Biochemist: A tryptophan stands out on a helix of our target, a MerR family transcriptional regulator from Coriobacteriales, with leucines and arginines nearby.

The target sequence: MSTLAGVSVRTLRLYDEWWLLMPKRAENGYRIYTEEDAERLQEILLWRACGMPLVRMGELLDENGMDEKEALEEQIAMFEEREQAQHEARKCAERTFGALKKGREIGT

The starting minibinder, 90 residues long: SKKEKLLKKLRKILDAAKAGDFDKMRKAYNDASEYLKEIMDDDDDDDDDDDDLDMIAYALAGGEDEFFALSPEKKAKFIEPLINYVDDIN

Predicted starting complex, target first:
Amino acid sequence: MSTLAGVSVRTLRLYDEWWLLMPKRAENGYRIYTEEDAERLQEILLWRACGMPLVRMGELLDENGMDEKEALEEQIAMFEEREQAQHEARKCAERTFGALKKGREIGT
Amino acid sequence: SKKEKLLKKLRKILDAAKAGDFDKMRKAYNDASEYLKEIMDDDDDDDDDDDDLDMIAYALAGGEDEFFALSPEKKAKFIEPLINYVDDIN
């Protein structure tokens, strides 16, 4: 059984088929994950934790880090935008609830 | 079965992407995403399959716009391995 960094064999096969993490093969056909492969897997897990779409990950990992800062900045901006939208939606719900309770908008 | 229905929905995405039918592809993509959410909410089973469903959900939920912008070839290269992944769940 091979679980590398807590990642299932099935997921590791998927990363191999997506050319995200392509280990060498032993004579018996088994995948052999090196230290370099473990480091690349940690990068994949980091980007996944940051919400990076899998469809973009191959380009990001293979470009020698040239776009990493921009990719992170874009991801942070996306999260900030979502957070602001959620905040505004929550405020709208609070105002509506107050209006329904009193029959008119409360001026807070 | 849930597996067979999910495979059918993923194959619809693949077929539409190969045909260049953006409207059908978008509908198929959304249908697969909605079905996946339904089976993840409905599944009280604590099996290891939850990790598999989380992986599929992540692959589909993130980057819709990026996926839709891919060439037909790249769309297929993304979806075909996912179909194989789902097919291998047992």
């Amino acid at each position: 059984m091979s679980t590398l960094a807590g990642v299932s064999v099935r997921t590791l096969r998927l990363y191999d088929e997506w050319w995200l993490l392509m280990p060498k093969r032993a004579e018996n056909g088994y995948r052999i994950y090196t230290e370099e492969d473990a480091e690349r897997l940690q990068e994949i897990l980091l980007w996944r934790a940051c919400g990076m779409p899998l469809v973009r990950m191959g380009e990001l990992l293979d470009e020698n880090g040239m776009d990493e800062k921009e990719a992170l900045e874009e991801q942070i901006a996306m999260f900030e935008e979502r957070e602001q939208a959620q905040h505004e939606a929550r405020k709208c719900a609070e105002r509506t609830f107050g209006a329904l309770k009193k029959g008119r908008e409360i001026g807070t | 079965s849930k597996k067979e229905k999910l495979l059918k929905k993923l194959r619809k995405i693949l077929d539409a992407a190969k045909a260049g039918d953006f409207d059908k592809m978008r509908k198929a993509y959304n249908d697969a995403s909605e079905y996946l959410k339904e089976i993840m909410d409905d599944d009280d089973d604590d099996d290891d399959d939850d990790d598999d469903l989380d992986m599929i959900a992540y692959a589909l939920a993130g980057g819709e716009d990026e996926f839709f912008a891919l060439s037909p070839e790249k769309k297929a290269k993304f979806i075909e391995p996912l179909i194989n992944y789902v097919d291998d769940i047992n």

Structural biologist: All structures and binding effects here are computed rather than measured, and may be mistaken. Each trial mutates the binder and is compared with the baseline, the best design so far.

Biochemist: Gly63 grazes the target's Pro53 and Val55, while Glu66 rests against target Val55 and Arg56. Do valine in place of Gly63 and tryptophan in place of Glu66 weaken or strengthen the grip?

Structural biologist: They weaken the predicted grip. No reliable complex emerges; added bulk may crowd this edge, but either mutation could be responsible.

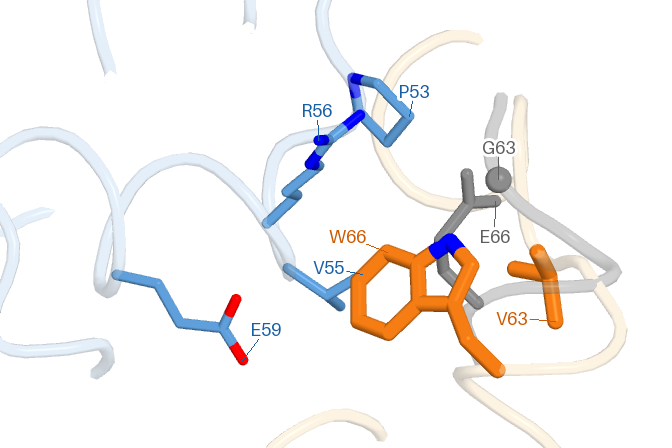
Valine in place of Gly63 and tryptophan in place of Glu66, with old side chains gray, new ones orange, and target Pro53, Val55 and Arg56 blue. Here and below, any dashes link polar atoms that lie close in one sampled model; the discussion ignores those that don't recur across predictions.

Biochemist: Gly62 brushes target Pro53, and Pro81 sits against target Glu17 and Trp18. Do tryptophan in place of Gly62 and phenylalanine in place of Pro81 leave affinity intact?

Structural biologist: No, predicted affinity drops sharply. The binder's placement becomes uncertain, perhaps because large rings cannot fit where small residues sit.

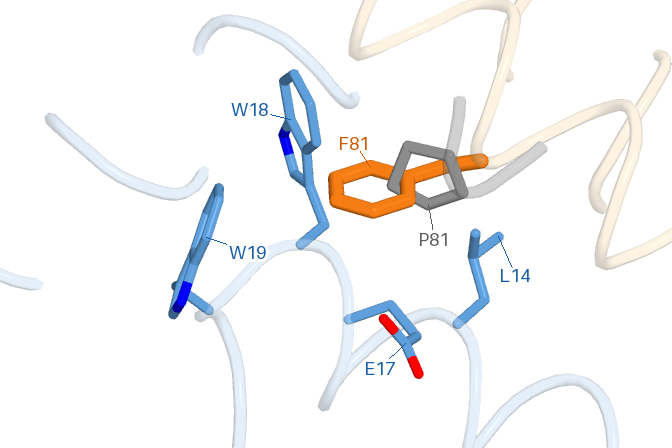
Phenylalanine in place of Pro81, near target Glu17, Trp18 and Trp19.

Biochemist: Glu38 and Asp50 make no lasting target contact. Tell me whether lysine in place of Glu38 and alanine in place of Asp50 leave binding better or worse.

Structural biologist: Neither; modelled binding looks about equal. The new residues also lack steady contacts, which probably explains it. The baseline stays.

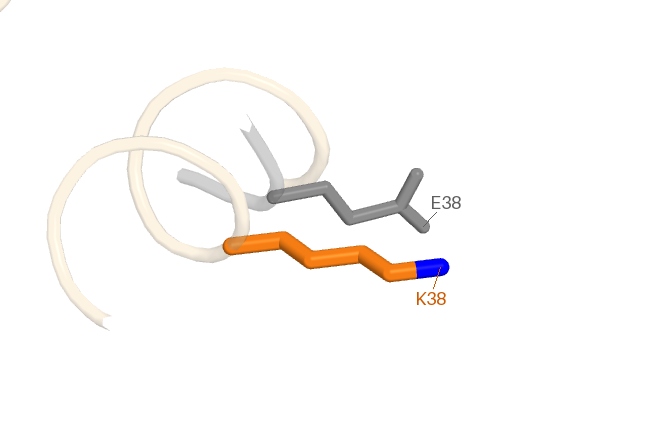
Lysine in place of Glu38, with no target residue close enough to draw.

Biochemist: Met55 touches target Leu14 and Trp18. Tyr58 lies against target Arg48, Met52 and Leu54, hydrogen bonding to the Met52 backbone. Would aspartate in place of Met55 with valine in place of Tyr58 be preferred?

Structural biologist: No, the baseline is predicted to bind better. The variant has no dependable pose. Burying a charge among greasy residues could be costly, as could losing the tyrosine's reach.

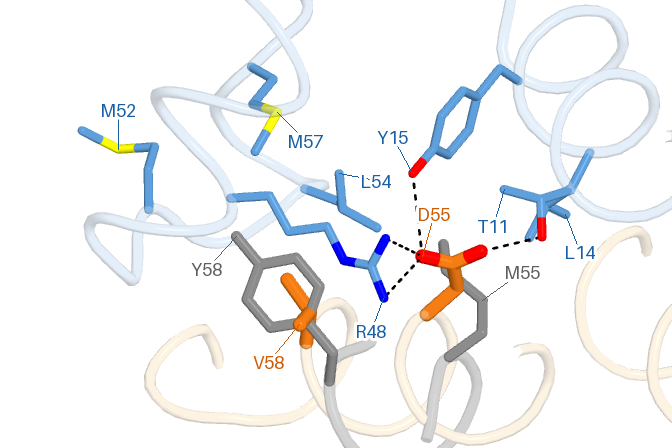
Aspartate in place of Met55 and valine in place of Tyr58, near target Leu14, Arg48 and Leu54.

Biochemist: Leu82 just reaches target Leu14 and Trp18, and Ile89 leans on target Arg10. Do glutamine in place of Leu82 and valine in place of Ile89 weaken or strengthen the grip?

Structural biologist: They greatly weaken the computed grip, leaving the docking unresolved. A polar amide may suit that hydrophobic patch poorly, though its effect is not isolated.

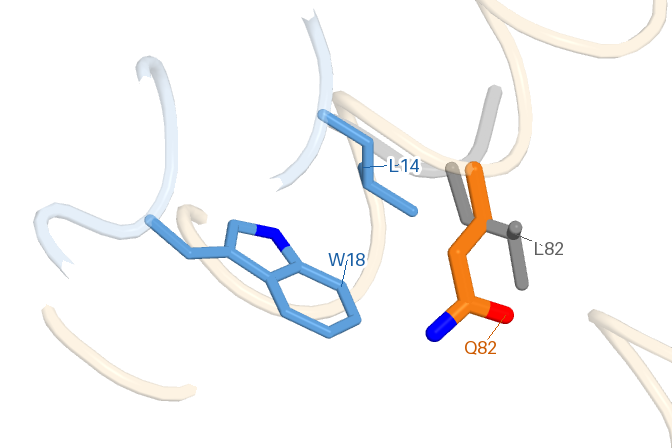
Glutamine in place of Leu82, beside target Leu14 and Trp18.

Biochemist: Tyr85 lies against the target's Arg10 and Leu14, and Asn90 skims that arginine. Do glutamate in place of Tyr85 and glutamine in place of Asn90 leave affinity intact?

Structural biologist: No, predicted affinity drops. Glu85 keeps those contacts, adding salt bridges to target Arg10 and Arg13 and a backbone hydrogen bond with Arg10, but it sits near target Glu17. Gln90 has no steady partner. Repulsion and the lost ring may outweigh the new bridges.

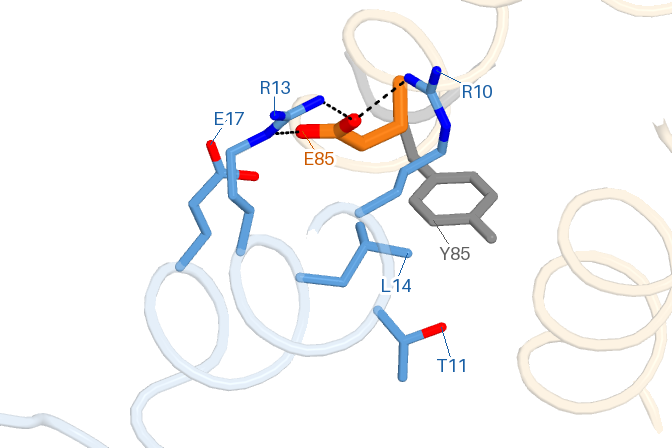
Glutamate in place of Tyr85, among target Arg10, Arg13, Leu14 and Glu17.

Biochemist: Met55 meets target Leu14 and Trp18. Phe78 nestles among target Trp18, Leu54 and Val55, with a backbone hydrogen bond to Trp18. Is binding better or worse with tyrosine in place of Met55 and methionine in place of Phe78?

Structural biologist: Far worse in the prediction, with no trustworthy arrangement. Both newcomers are largely hydrophobic, so shape probably matters too.

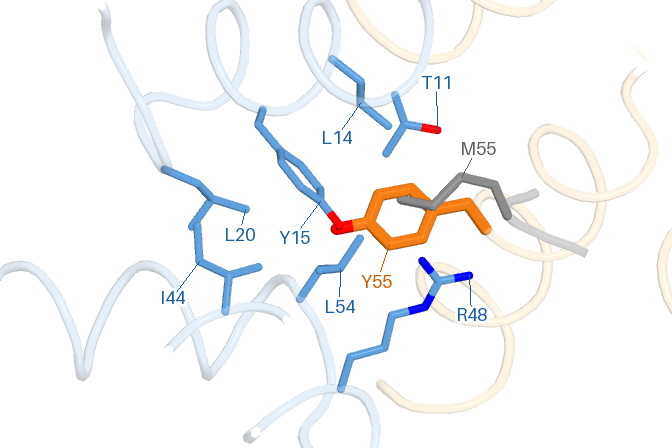
Tyrosine in place of Met55, near target Thr11, Leu14 and Leu54.

Biochemist: Tyr58 spans target Arg48, Met52 and Leu54; Pro81 adjoins target Glu17 and Trp18. Would methionine in place of Tyr58 with arginine in place of Pro81 be preferred?

Structural biologist: No, the baseline is expected to bind much better. The new contacts are uncertain; a lost hydrogen bond or an oversized arginine could contribute.

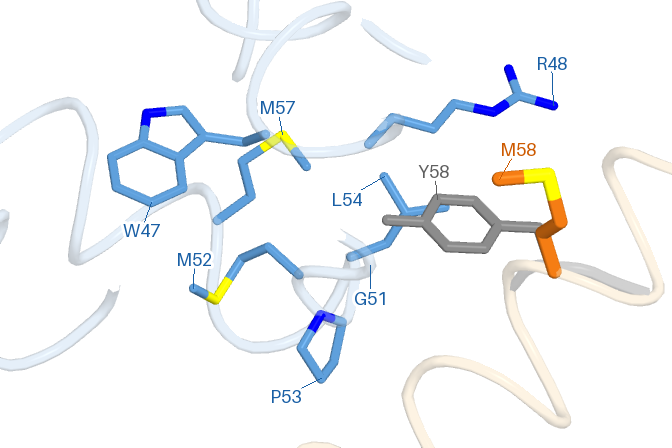
Methionine in place of Tyr58, overlaid on the earlier design's pose near target Arg48, Met52 and Leu54.

Biochemist: Asp49 has no steady target partner, and Lys77 touches target Trp19. Do asparagine in place of Asp49 and phenylalanine in place of Lys77 weaken or strengthen the grip?

Structural biologist: They strengthen the predicted grip, and both enter the baseline. Phe77 contacts target Trp18 as well as Trp19, while Asn49 stays unengaged. Aromatic packing against the tryptophans is the likely reason, although the mutations come together.

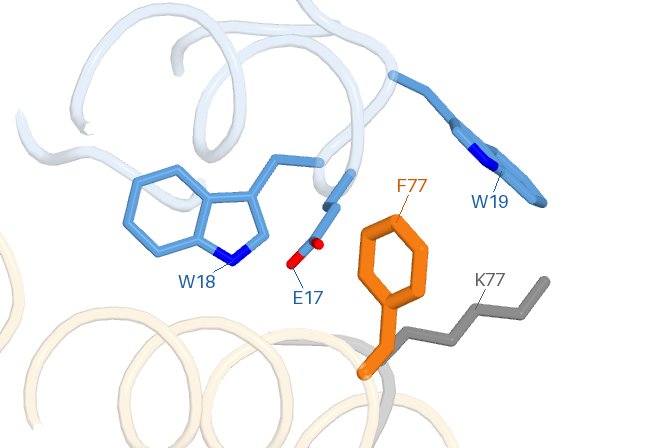
Phenylalanine in place of Lys77, beside target Trp18 and Trp19.

Biochemist: Pro81 meets target Glu17 and Trp18, and Tyr85 covers target Arg10 and Leu14. Do aspartate in place of Pro81 and glutamate in place of Tyr85 leave affinity intact?

Structural biologist: No, computed affinity falls steeply. No convincing complex forms, possibly because both acids would lie near the target's negative Glu17.

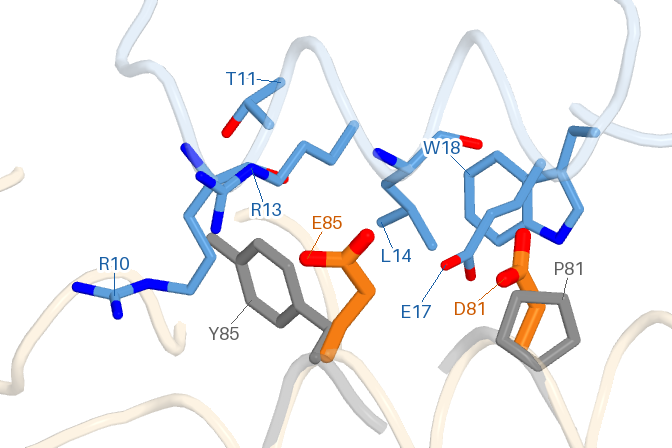
Aspartate in place of Pro81 and glutamate in place of Tyr85, overlaid on the earlier design's pose near target Arg10, Glu17 and Trp18.

Biochemist: Gly62 grazes target Pro53, and Glu66 contacts target Val55 and Arg56. Tell me whether asparagine in place of Gly62 and aspartate in place of Glu66 leave binding better or worse.

Structural biologist: Neither; predicted binding is about equal, so neither is kept. Asp66 holds the same partners and Asn62 only brushes target Pro53 and Leu54, suggesting little changes at this edge.

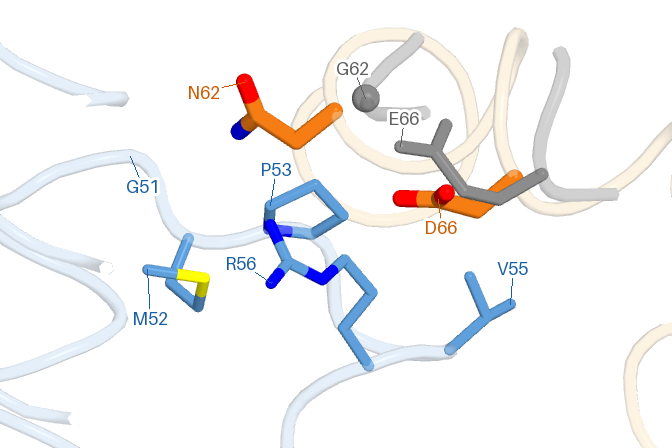
Asparagine in place of Gly62 and aspartate in place of Glu66, near target Pro53, Val55 and Arg56.

Biochemist: Asp51 lacks a steady contact, and Gly62 still skims target Pro53. Would methionine in place of Asp51 with asparagine in place of Gly62 be preferred?

Structural biologist: Yes, it is predicted to bind better and becomes the baseline. Met51 lightly touches target Gly6 and Ser8, and Asn62 grazes target Gly51, Pro53 and Leu54. The binder's Tyr58 gains contact with target Gly51 and a hydrogen bond to the target's Arg48 backbone, while binder Glu66 reaches target Pro53. The benefit may thus be indirect, through neighbours settling closer.

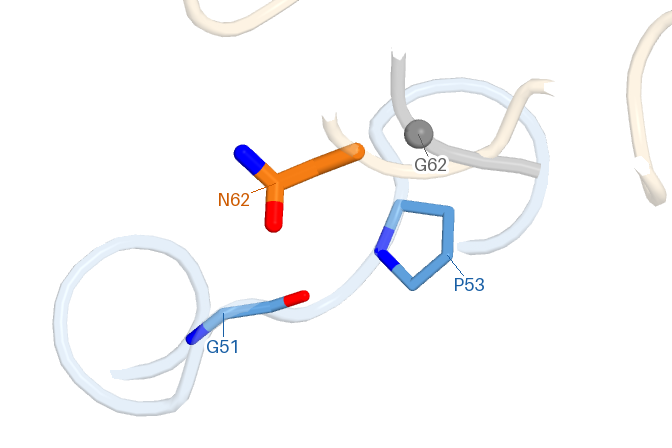
Asparagine in place of Gly62, beside target Gly51 and Pro53.

Biochemist: Leu82 now rests against target Leu14 and Trp18, while Asn90 brushes target Arg10. Do tyrosine in place of Leu82 and serine in place of Asn90 weaken or strengthen the grip?

Structural biologist: They severely weaken the modelled grip. The binder cannot be placed reliably; tyrosine may be too large for the leucine's space.

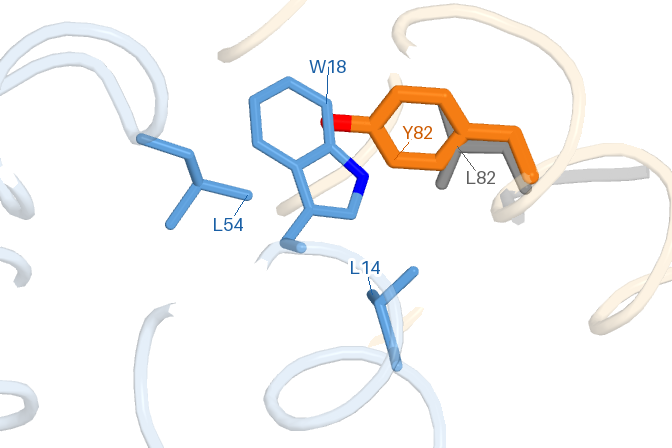
Tyrosine in place of Leu82, near target Leu14, Trp18 and Leu54.

Biochemist: Met55 touches target Leu14 and Trp18. Tyr58 contacts target Arg48, Gly51 and Leu54, hydrogen bonding to the target backbone at Arg48 and Met52. Do leucine in place of Met55 and glutamate in place of Tyr58 leave affinity intact?

Structural biologist: Predicted affinity actually increases, and both join the baseline. Leu55 fits against target Thr11 and Leu14; Glu58 forms a salt bridge with target Arg48 and still touches Leu54. Binder Asn84 and Tyr85 gain hydrogen bonds to target Glu17 and Arg10, respectively. Binder Asp52 loses its bridge to Arg10, and binder Glu66 leaves target Pro53 and Val55. Charge pairing and repacking plausibly outweigh those losses.

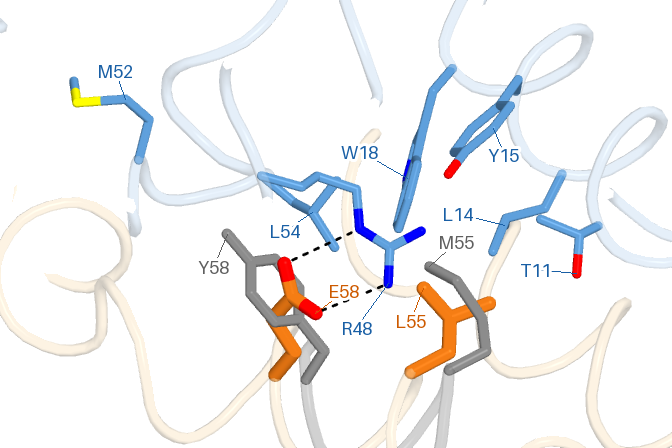
Leucine in place of Met55 and glutamate in place of Tyr58, near target Thr11, Leu14, Arg48 and Leu54.

Biochemist: Glu58 pairs with target Arg48, and Leu82 meets target Leu14 and Trp18. Is binding better or worse with lysine in place of Glu58 and methionine in place of Leu82?

Structural biologist: Worse, by prediction. Lys58 has no stable contact, Met82 keeps only Trp18, and binder Asn62 loses its hold on target Gly51 and Pro53. The arginine probably repels lysine, though reduced packing may also count.

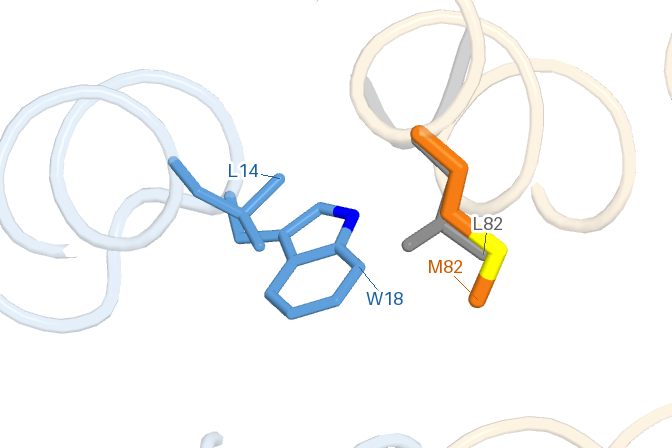
Methionine in place of Leu82, beside target Leu14 and Trp18.

Biochemist: Leu82 has those same partners, and Asp88 forms a salt bridge with target Arg10. Would arginine in place of Leu82 with glutamate in place of Asp88 be preferred?

Structural biologist: No, the baseline's computed binding is far better. The variant finds no credible pose. Glutamate preserves the charge, so arginine in a hydrophobic patch seems the likelier cause.

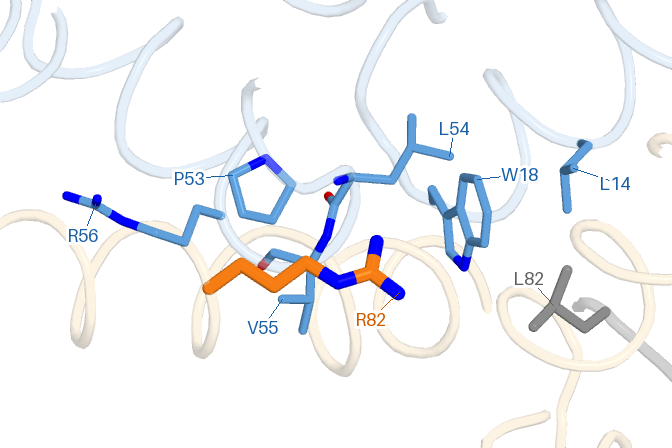
Arginine in place of Leu82, overlaid on the earlier design's pose near target Leu14, Trp18 and Leu54.

Biochemist: Phe77 contacts target Trp18 and Trp19. Tyr85 covers target Arg10 and Leu14, with a backbone hydrogen bond to Arg10. Do methionine in place of Phe77 and tryptophan in place of Tyr85 weaken or strengthen the grip?

Structural biologist: They greatly weaken the predicted grip. Met77 touches only Trp19, and Trp85 keeps the packing without the hydrogen bond. Binder Asn84 and Val86 also lose hydrogen bonds, and binder Asp88 loses packing against Arg10. The pair may shift this helix.

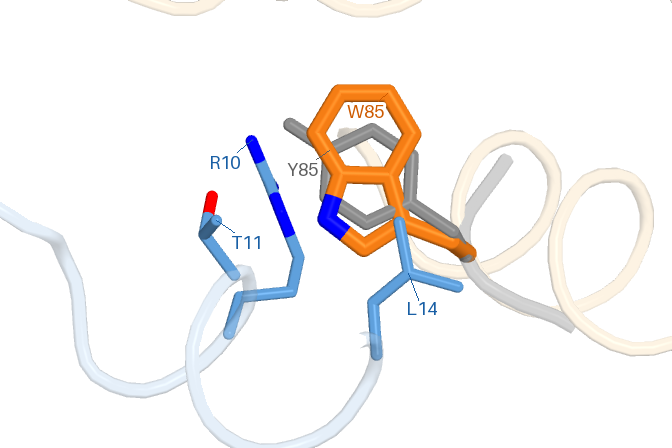
Tryptophan in place of Tyr85, near target Arg10, Thr11 and Leu14.

Biochemist: Phe67 skims target Val55, and Pro81 sits against target Glu17 and Trp18. Do threonine in place of Phe67 and lysine in place of Pro81 leave affinity intact?

Structural biologist: No, expected affinity plunges, and the docking is uncertain. Lysine might not fit despite the nearby acid, or losing phenylalanine might loosen the binder's fold.

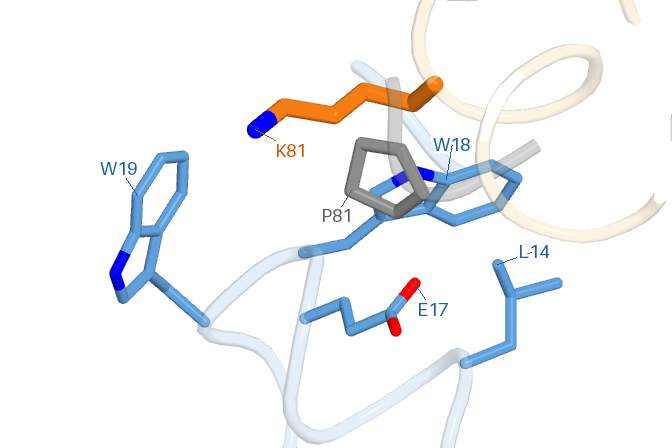
Lysine in place of Pro81, near target Glu17 and Trp18.

Biochemist: Glu58 engages target Arg48 and Leu54, and Phe77 meets target Trp18 and Trp19. Tell me whether tyrosine in place of Glu58 and lysine in place of Phe77 leave binding better or worse.

Structural biologist: Modelled binding is worse. Tyr58 regains its hydrogen bond to the target's Met52 backbone but lacks the salt bridge, and Lys77 reaches only Trp19. Packing recovered by binder Ala59 and Glu66 apparently does not compensate.

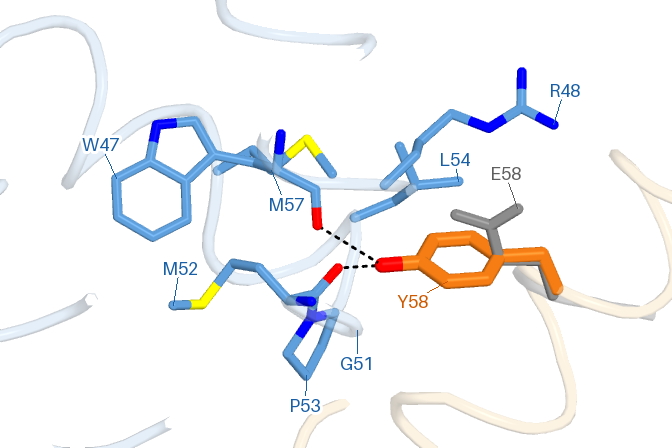
Tyrosine in place of Glu58, near target Arg48, Gly51, Met52 and Leu54.

Biochemist: Which design is best overall?

Structural biologist: The one carrying Asn49, Met51, Leu55, Glu58, Asn62 and Phe77. It is predicted to bind far better than the start, with a confidently modelled interface.

Its sequence: SKKEKLLKKLRKILDAAKAGDFDKMRKAYNDASEYLKEIMDDDDDDDDNDMDLDLIAEALANGEDEFFALSPEKKAFFIEPLINYVDDIN

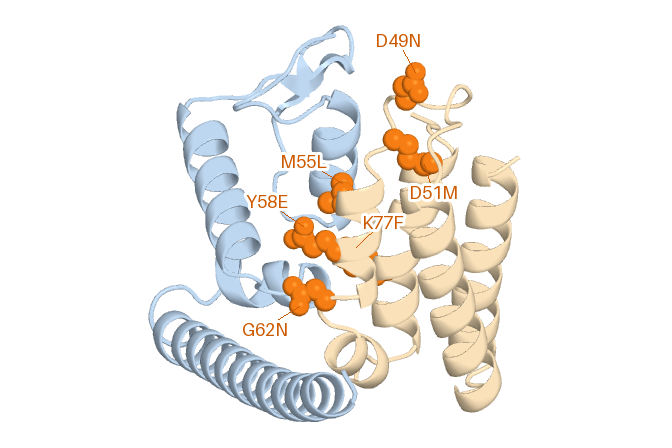
The whole final complex, with the target pale blue, the binder pale orange and side chains that differ from the start as orange spheres.

Biochemist: What does this target want from a binder?

Structural biologist: The predictions favor a close hydrophobic fit over the target's Leu14, Trp18, Trp19, Leu54 and Val55, supplied by binder phenylalanines at 77 and 78, leucines at 55 and 82, and compact Pro81. Around that core they favor polar partners: binder Glu58 for target Arg48, Asn62 for the target's Gly51 backbone, Asn84 for target Glu17, and Tyr85 and Asp88 for target Arg10.

Because the mutations come in pairs, individual preferences remain inferences. Still, the predictions argue against bulk or charge at binder position 81, polar or larger residues at 82, positive charge at 58, and trading Tyr85 for an acid near target Glu17, even when that adds salt bridges.